# Reading an antibody interface on a helix-turn-helix regulator

The binder covers a charged patch on a helix-turn-helix transcriptional regulator from a Saprospiraceae bacterium. A short, exposed loop lies between helices bearing acidic and basic side chains, with a cluster of lysines nearby.

Target: MQDYNNLINQLKARKEELSLTQEQIADRMQTERVRVNELFSPKKTNMTVKTLLKLCKALNVTIQINPNSTKSSLT

Starting antibody Fv: VH: QVQLVQSGAEVKKPGSSVKVSCKASGGTFSNYTISWVRQAPGQGLEWMGGIFPGDGSTNYAQKFQGRVTITADESTSTAYMELSSLRSEDTAVYYCARPNGEYSVNQYDVWGKGTTVTVSS VL: QSVLTQPPSVSAAPGQKVTISCSGSSSNIGFYYVSWYQQLPGTAPKLLIYDDDDRPSGIPDRFSGSKSGTSATLGITGLQTGDEADYYCGTPQEGQRGAVVFGGGTKLTVL

The predicted pose of the binder on its target:
């Protein structure tokens, strides 16, 4: 749940960075605006990976998996 | 299984109008855009327009703007396409179609069988 | 003169492979997902490929889609006589949500 909300908040920030409306995102995704509104709603608690990737494409971002780093200590 | 059942063939005179129906069964009508695509004899597919029954919003191809009207009746789960001022070049098979996924409006997974409209004098 | 350009016809022998191209622009194929439709003689079109390269349930994997830049390709391997049909690419067009621009169609003949 917390990781999902963090992901959605990043996508919202990207939306604001691009100055896109929900209608413009709906056009890019070729879906109804009501569906885009649902994706950003606080009530939404999940989505399919396929839907997430379509949303990322509409926001011109990609998802990368970064391994957790093992810090080497100089101490 | 979702099906789209279209009204029967029509023979029309130039200058008249035709109204084709498209009844959805086996699914939720208001959640999916219904689109209309025509095909003249020996020709390709041509998108005409569509309607989202949930809010009644419509989009029309510029070629048909002013001649086409698309409506929906949620109580009967039926969409209608009316084409006015018919000409011989409007002779075609008229299809209704819709997607099967919630997050798509233009990837037509479900098609009606088509309605042949013949315009002759 | 479709905005999406397809060859008018292609042919190949049973068991062979064929590809069908679909050329567009940055305002359609270059941004939006491409779909492919098969139309057997006397029937309605059938969705064959969606989202550039995905197959609906029931479509065998000998049908494949790909895209590079503003060009899309439908691939068909292991050709069968039942594959004789017209094939259309389709994609949205910028500025017309819900619209589909169809290619002119390609007639596949299996010889």
């Amino acid at each position: 749940m917390q990781d999902y909300n963090n992901l959605i908040n990043q996508l919202k920030a990207r939306k604001e960075e691009l100055s896109l409306t929900q209608e413009q995102i709906a056009d890019r995704m070729q879906t109804e605006r009501v569906r885009v509104n649902e994706l950003f709603s606080p009530k939404k608690t999940n989505m399919t990976v396929k839907t997430l990737l379509k949303l990322c494409k509409a926001l011109n971002v990609t998802i990368q998996i970064n391994p957790n780093s093992t810090k080497s200590s100089l101490t | 299984q979702v099906q789209l059942v279209q009204s029967g063939a029509e023979v029309k005179k130039p200058g008249s109008s035709v109204k084709v129906s498209c009844k959805a069964s086996g699914g939720t009508f208001s959640n999916y855009t219904i689109s209309w695509v025509r095909q003249a004899p020996g020709q390709g597919l041509e998108w005409m327009g569509g309607i989202f029954p949930g809010d009644g919003s419509t989009n029309y191809a510029q070629k048909f703007q002013g001649r086409v009207t698309i409506t929906a009746d949620e109580s009967t789960s039926t969409a209608y396409m009316e084409l006015s001022s018919l000409r011989s070049e409007d002779t075609a098979v008229y299809y209704c179609a819709r997607p099967n996924g919630e997050y798509s409006v233009n990837q037509y997974d479900v098609w009606g069988k088509g309605t042949t409209v013949t315009v002759s004098s | 003169q479709s905005v999406l350009t397809q060859p008018p016809s292609v042919s190949a022998a049973p068991g062979q492979k064929v590809t069908i191209s679909c050329s567009g622009s940055s305002s359609n194929i270059g941004f939006y997902y491409v779909s492919w439709y098969q139309q057997l003689p006397g029937t309605a079109p059938k969705l064959l490929i969606y989202d550039d390269d995905d197959r609906p349930s029931g479509i065998p994997d000998r049908f494949s889609g790909s895209k590079s830049g503003t060009s899309a390709t439908l691939g068909i391997t292991g050709l069968q006589t039942g594959d004789e049909a017209d094939y259309y690419c389709g994609t949205p067009q910028e500025g017309q949500r819900g619209a589909v621009v169809f290619g002119g169609g390609t007639k596949l003949t299996v010889l």

The structures are models, and every verdict on binding is a prediction drawn from them rather than a measurement. Numbering is sequential along each chain. Antibody residues are marked heavy or light; unmarked residues belong to the target. Each variant is made from, and compared with, the best design so far.

## 1. Light Y33D/A99S

What happens with aspartate in CDR-L1 and serine in CDR-L3?

Result: Predicted affinity increases, and both mutations are carried forward. Light Tyr33 rests against Lys54 and Lys57, whereas aspartate forms salt bridges with them. Charge pairing is the likelier cause, since light 99 only grazes Gln30 before and after, but neither mutation is tested alone.

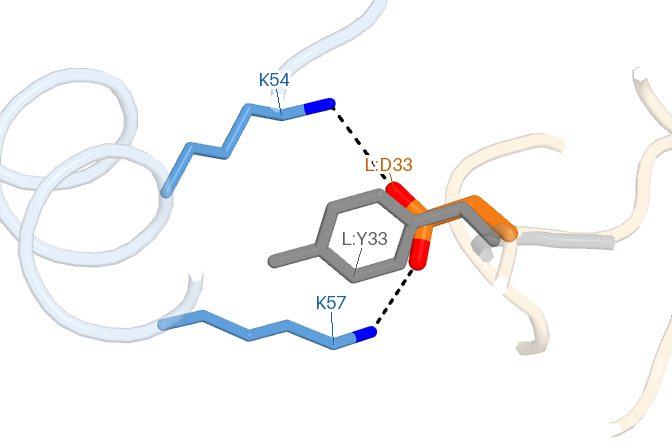
Light Y33D beside Lys54 and Lys57, with the old side chain gray, the new one orange and target residues blue. These views use one predicted model apiece and draw its polar contacts as dashes; the description keeps to bonds found in a majority of the models.

## 2. Heavy Y103Q/V105I

How do glutamine and isoleucine fare in CDR-H3?

Result: The variant ranks about the same and is not kept. Glutamine gives up heavy Tyr103's packing against Arg35, Leu39 and Thr51, while isoleucine preserves heavy 105's backbone hydrogen bond with Gln30. New bonds to Lys54 and Lys57 elsewhere may compensate.

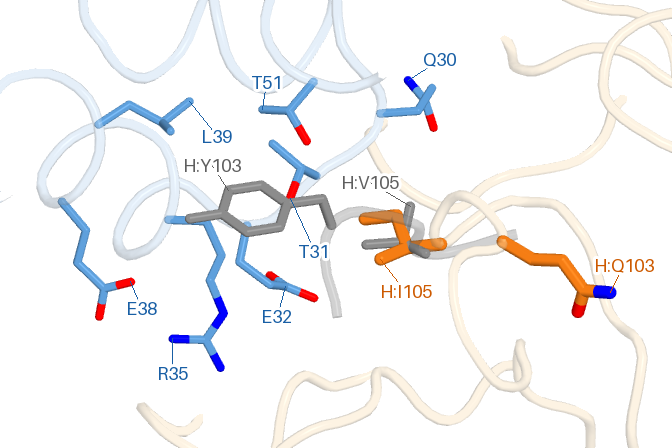
Heavy Y103Q/V105I with Gln30, Thr31, Glu32, Arg35 and Leu39.

## 3. Heavy F52I/light Y32Q

What follows when aromatic residues in CDR-H2 and CDR-L1 become isoleucine and glutamine?

Result: The variant is predicted to bind far worse. Heavy Phe52 lies against Glu32 and Val34, but isoleucine scarcely reaches Glu32. Light Gln32 trades tyrosine's packing on Arg28 and Gln30 for a hydrogen bond to the Arg28 backbone. Losing broad ring surfaces is a plausible cost.

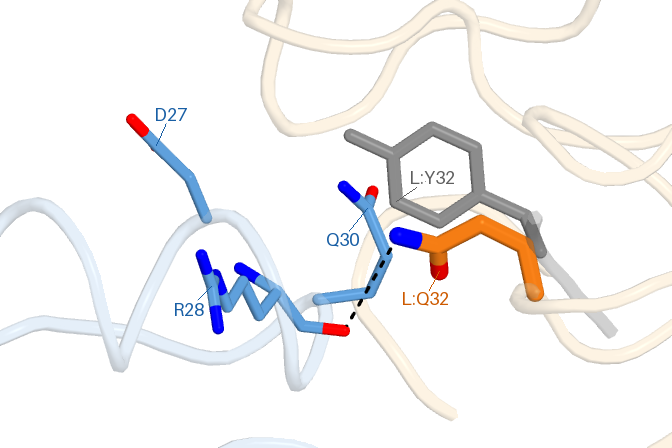
Light Y32Q with Asp27, Arg28 and Gln30.

## 4. Heavy N106L/light D51S

What do leucine in CDR-H3 and serine in CDR-L2 do?

Result: Predicted affinity decreases sharply. No reliable binding arrangement emerges, so the new contacts are unknown. Leucine's side chain cannot reproduce heavy Asn106's hydrogen bond to Gln30, and serine lacks the charge that pairs light Asp51 with Lys50 and Lys54. Either loss could matter.

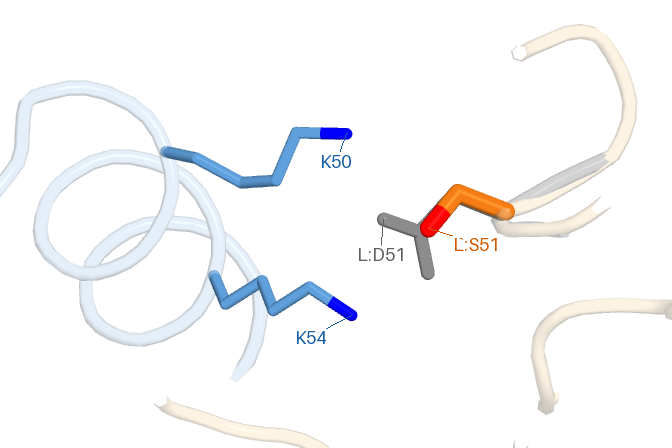
Light D51S near Lys50 and Lys54, with the variant laid onto the earlier design's pose.

## 5. Heavy F52Y/S104V

How does the design respond to tyrosine in CDR-H2 and valine in CDR-H3?

Result: It ranks lower. Heavy Tyr52 retains the packing on Glu32 and Val34 and adds a hydrogen bond to Arg35, while heavy 104 still only brushes Gln30. Light Arg97 loses its salt bridge to Asp27, but the contacts do not clearly explain the decline.

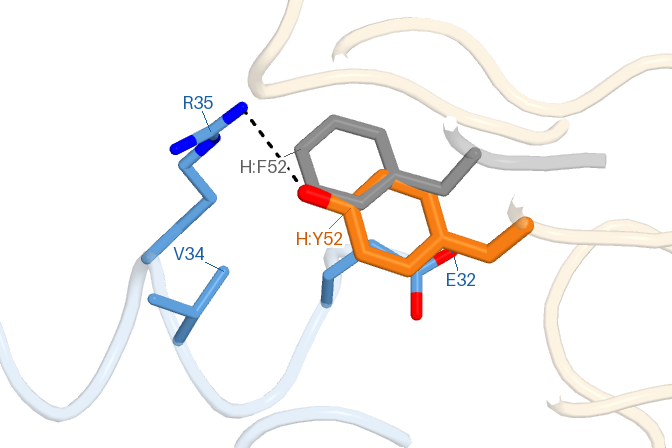
Heavy F52Y with Glu32, Val34 and Arg35.

## 6. Heavy F52N/light D51E

What about asparagine in CDR-H2 with a longer acid in CDR-L2?

Result: This is a poorer predicted binder. Light Glu51 maintains the salt bridges to Lys50 and Lys54. Heavy Asn52 hydrogen-bonds to Glu32 but gives up the ring's packing, and backbone bonds to Thr31 and Arg35 disappear elsewhere. That makes the heavy mutation the likelier culprit.

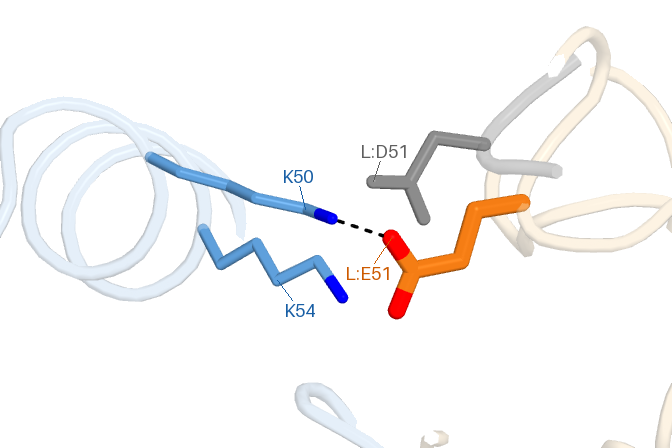
Light D51E with Lys50 and Lys54.

## 7. Heavy Y103N/V105D

What happens when CDR-H3 receives asparagine and aspartate?

Result: The variant is predicted to bind much more weakly. Heavy Asn103 loses tyrosine's contacts, and heavy Asp105 keeps the Gln30 backbone bond but puts negative charge near Glu32. Since variant 2 tolerates losing the same tyrosine, repulsion is a reasonable suspect.

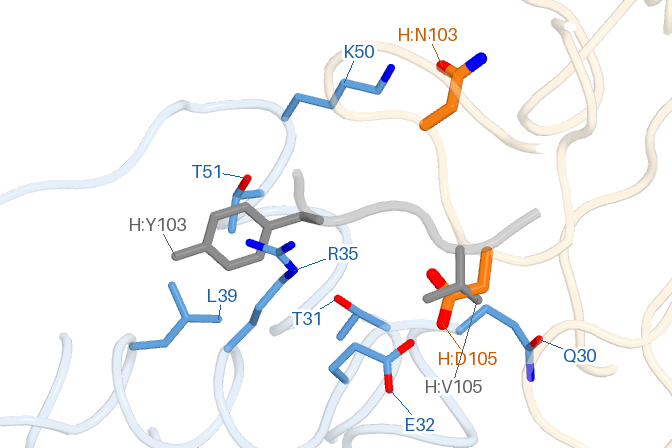
Heavy Y103N/V105D with Gln30, Thr31, Glu32, Arg35 and Lys50.

## 8. Heavy S104G/light Y50D

How do glycine in CDR-H3 and aspartate in the light framework fare?

Result: Predicted affinity decreases. Neither old residue makes much contact, and light Asp50 fails to engage nearby Lys50. Heavy Val105 loses its backbone bond with Gln30, perhaps because the neighboring glycine loosens the loop.

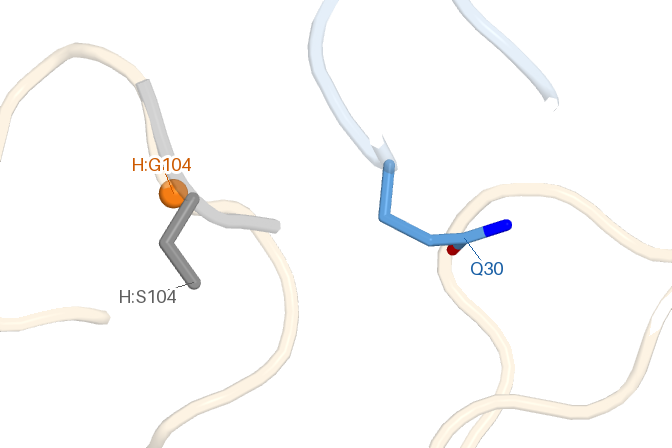
Heavy S104G beside Gln30.

## 9. Heavy S57G/light Y32F

What is the effect of removing hydroxyl-bearing groups from CDR-H2 and CDR-L1?

Result: Predicted affinity is essentially unchanged, and the best design so far stands. Heavy Ser57 has only a glancing contact with Glu32 to lose. Light Phe32 stays against Gln30, though no longer Arg28, suggesting that the ring matters more than its hydroxyl.

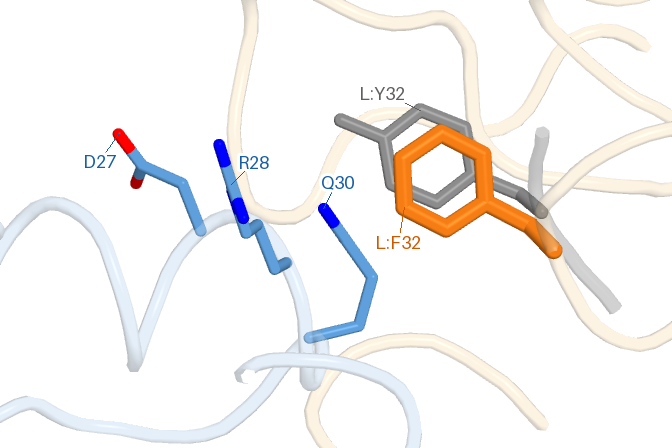
Light Y32F with Asp27, Arg28 and Gln30.

## 10. Light Y50D/D51R

What if an acid enters the framework and arginine follows it in CDR-L2?

Result: The variant ranks lower. Light Asp51's salt bridges to Lys50 and Lys54 vanish, and neither new residue holds a lasting contact. Arginine is a poor chemical match for lysines, and an acid one position earlier apparently cannot substitute.

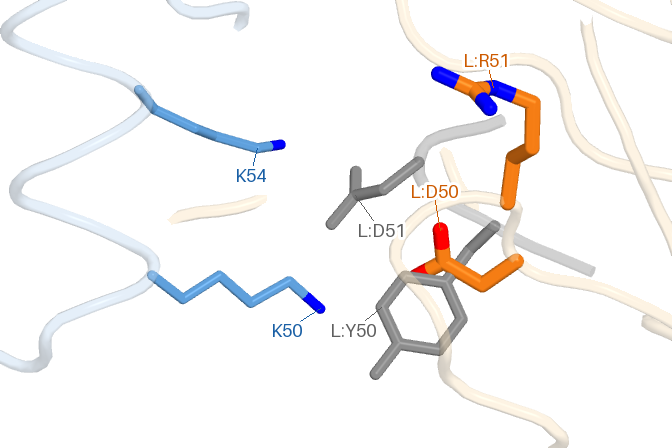
Light Y50D/D51R with Lys50 and Lys54.

## 11. Heavy Q107H/light Y32I

How does histidine in CDR-H3 combine with isoleucine in CDR-L1?

Result: The pair yields a far poorer predicted binder. Heavy 107 remains marginal to Lys54, while light Ile32 loses the packing on Arg28 and Gln30. Heavy Asn106's hydrogen bond to Gln30 also goes. Alongside variants 3 and 9, this suggests that light 32 needs a ring.

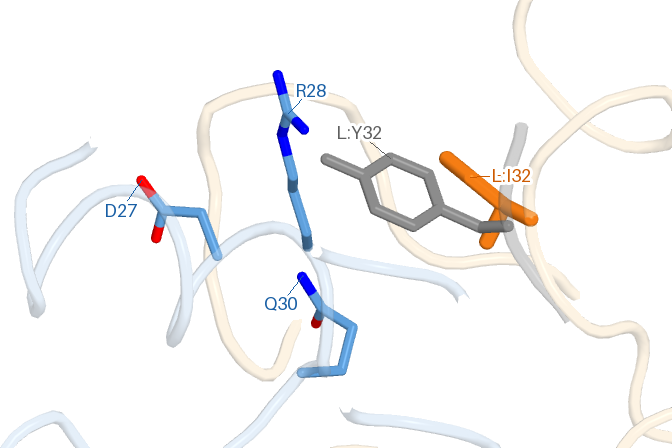
Light Y32I with Asp27, Arg28 and Gln30.

## 12. Heavy T33A/light R97K

What do alanine in CDR-H1 and lysine in CDR-L3 change?

Result: The ranking holds about level, and neither mutation is kept. Alanine drops heavy Thr33's hydrogen bond to Glu32. Light Lys97 retains arginine's salt bridge to Glu23 but loses its contacts with Ala26 and Asp27. The preserved charge and new hydrogen bonds to Lys44 and Asp27 elsewhere may suffice.

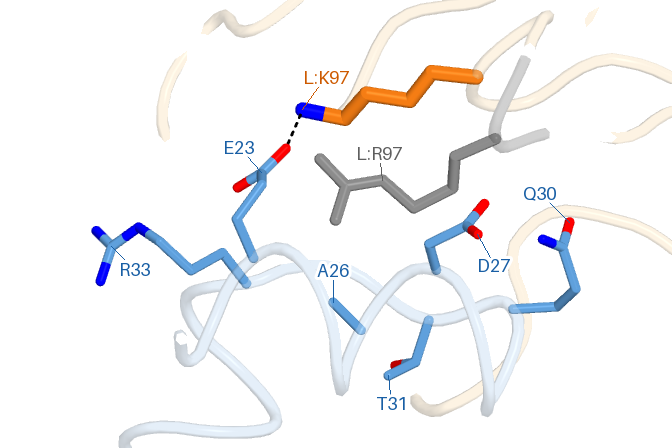
Light R97K with Glu23, Ala26 and Asp27.

## 13. Heavy E102W/light P92L

What follows from tryptophan in CDR-H3 and leucine in CDR-L3?

Result: The variant ranks far lower. The model cannot place it with confidence. Before mutation, heavy Glu102 bonds to Arg35 through its backbone and light Pro92 sits against Gln30. Added bulk or the loss of proline's rigidity could disturb these loops, but the cause is unresolved.

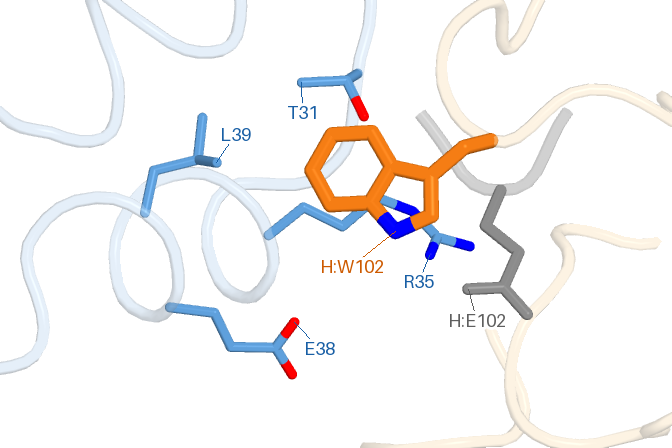
Heavy E102W with Thr31, Arg35, Glu38 and Leu39.

## 14. Heavy Y103A/light S99T

How do alanine in CDR-H3 and threonine in CDR-L3 perform?

Result: Predicted affinity decreases steeply. Heavy Ala103 loses tyrosine's packing and its backbone bond to Thr31, light Thr99 loses a faint touch on Gln30, and light Asp33's bridge to Lys54 breaks. Glutamine at heavy 103 is tolerated in variant 2, so lost ring contacts alone seem an incomplete explanation.

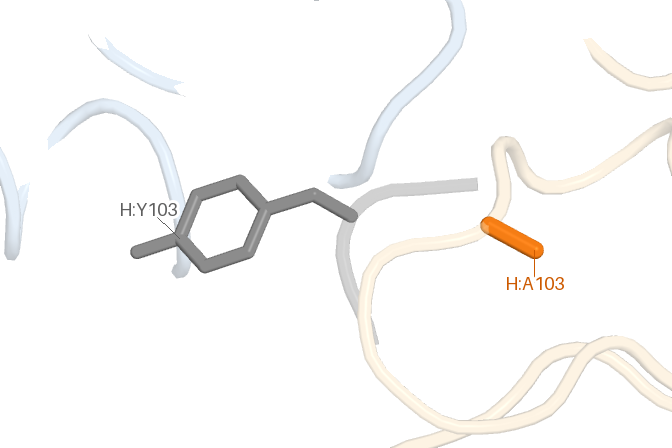
Heavy Y103A, with the old binder laid onto the new pose and no target residue close enough to draw.

## 15. Heavy V105T/light G98R

What happens with threonine in CDR-H3 and arginine in CDR-L3?

Result: The variant is predicted to bind more tightly and becomes the best design so far. Heavy Thr105, similar in shape to valine, keeps the packing and adds a hydrogen bond to the Gln30 backbone. Light Arg98 retains glycine's backbone bond to Gln30 and gains a salt bridge to Glu32. Both suit this polar loop, and either may contribute.

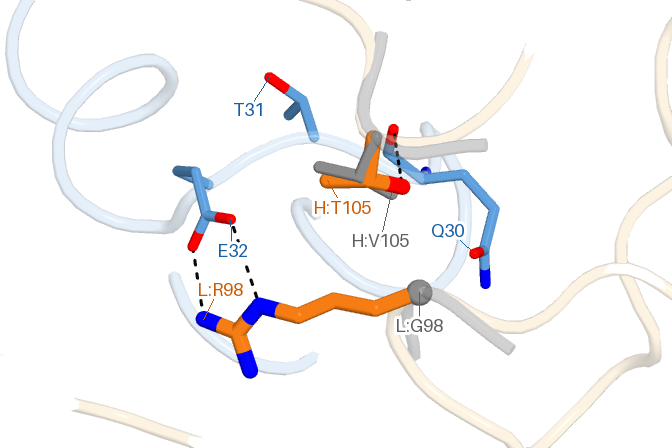
Heavy V105T/light G98R with Gln30, Thr31 and Glu32.

## 16. Heavy G101E/S104Y

How does CDR-H3 respond to glutamate and tyrosine?

Result: The design ranks higher, and both mutations are carried forward. Where serine only skims Gln30 and Thr31, heavy Tyr104 reaches Lys50 with a hydrogen bond. Heavy Thr105 also gains bonds to Glu32 and the Thr31 backbone. Heavy 101 has no stable contact before or after, so any contribution from it is probably indirect.

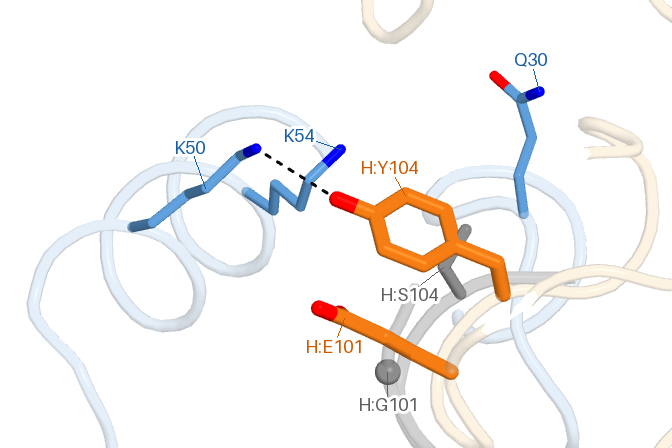
Heavy G101E/S104Y with Gln30, Lys50 and Lys54.

## 17. Light D33S/R97K

What do serine in CDR-L1 and lysine in CDR-L3 do?

Result: The variant is predicted to bind worse. Light Ser33 keeps a backbone bond to Gln30 but forfeits the salt bridges to Lys54 and Lys57. Light Lys97 holds Glu23 while losing arginine's other contacts, including Glu32. Lysine is tolerated in variant 12, which points toward the missing acid, although the background now differs.

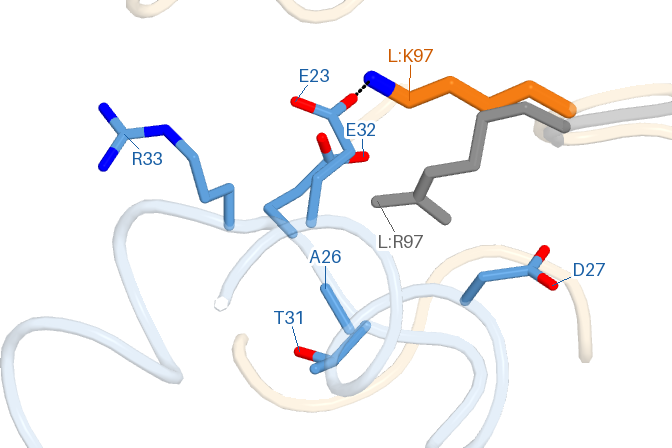
Light R97K with Glu23, Ala26, Asp27, Thr31 and Glu32.

## 18. Light D51Y/R97D

What about tyrosine in CDR-L2 with aspartate in CDR-L3?

Result: This is a much poorer predicted binder. Light Tyr51 leans on Lys54 in place of salt bridges to Lys50 and Lys54. Light Asp97 loses arginine's bridges to Glu23 and Glu32 and sets negative charge beside Glu23 and Asp27. Both changes plausibly hurt by undoing charge pairing.

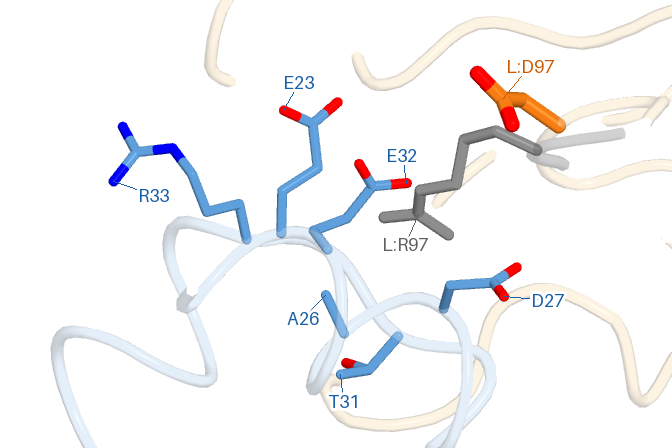
Light R97D with Glu23, Asp27 and Glu32.

## The best design and what the target favors

Variant 16 is the overall best, carrying heavy G101E/S104Y/V105T and light Y33D/G98R/A99S. It ranks far higher than the starting design, and its predicted interface is of moderate confidence.

Final Fv: VH: QVQLVQSGAEVKKPGSSVKVSCKASGGTFSNYTISWVRQAPGQGLEWMGGIFPGDGSTNYAQKFQGRVTITADESTSTAYMELSSLRSEDTAVYYCARPNEEYYTNQYDVWGKGTTVTVSS VL: QSVLTQPPSVSAAPGQKVTISCSGSSSNIGFYDVSWYQQLPGTAPKLLIYDDDDRPSGIPDRFSGSKSGTSATLGITGLQTGDEADYYCGTPQEGQRRSVVFGGGTKLTVL

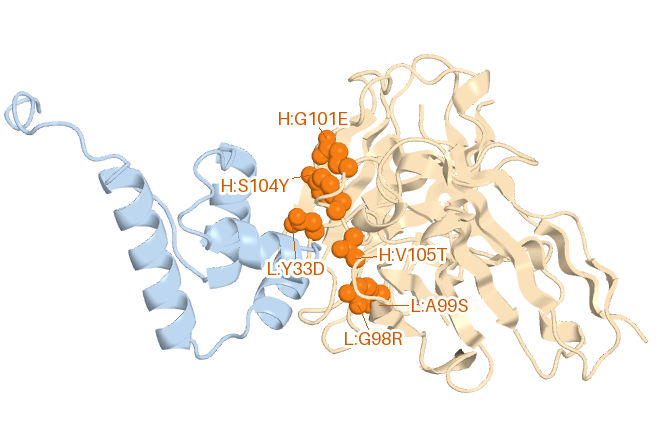
The final complex, with the target pale blue, the binder pale orange and side chains that differ from the start as orange spheres.

The predictions favor matching charge region by region, though paired mutations leave each individual assignment an inference. Lys50, Lys54 and Lys57 call for acids, supplied by light Asp33, Asp51 and Asp54. Glu23 and Glu32 call for positive charge, supplied by light Arg97 and Arg98.

The loop from Gln30 to Glu32 favors close packing with hydrogen bonds, provided by heavy Thr105 and Asn106 alongside light Pro92. Aromatic residues flank it: phenylalanine at heavy 52 and tyrosine or phenylalanine at light 32. In CDR-H3, heavy Glu102 pairs with Arg35, heavy Tyr103 lies against Thr31 and Lys54, and heavy Tyr104 reaches Lys50.

The models argue against acids at heavy 105 or light 97, removing the acids at light 33 or 51, and giving up the rings at heavy 52 or light 32. Alanine or asparagine at heavy 103, and the added bulk of heavy E102W/light P92L, also warrant caution.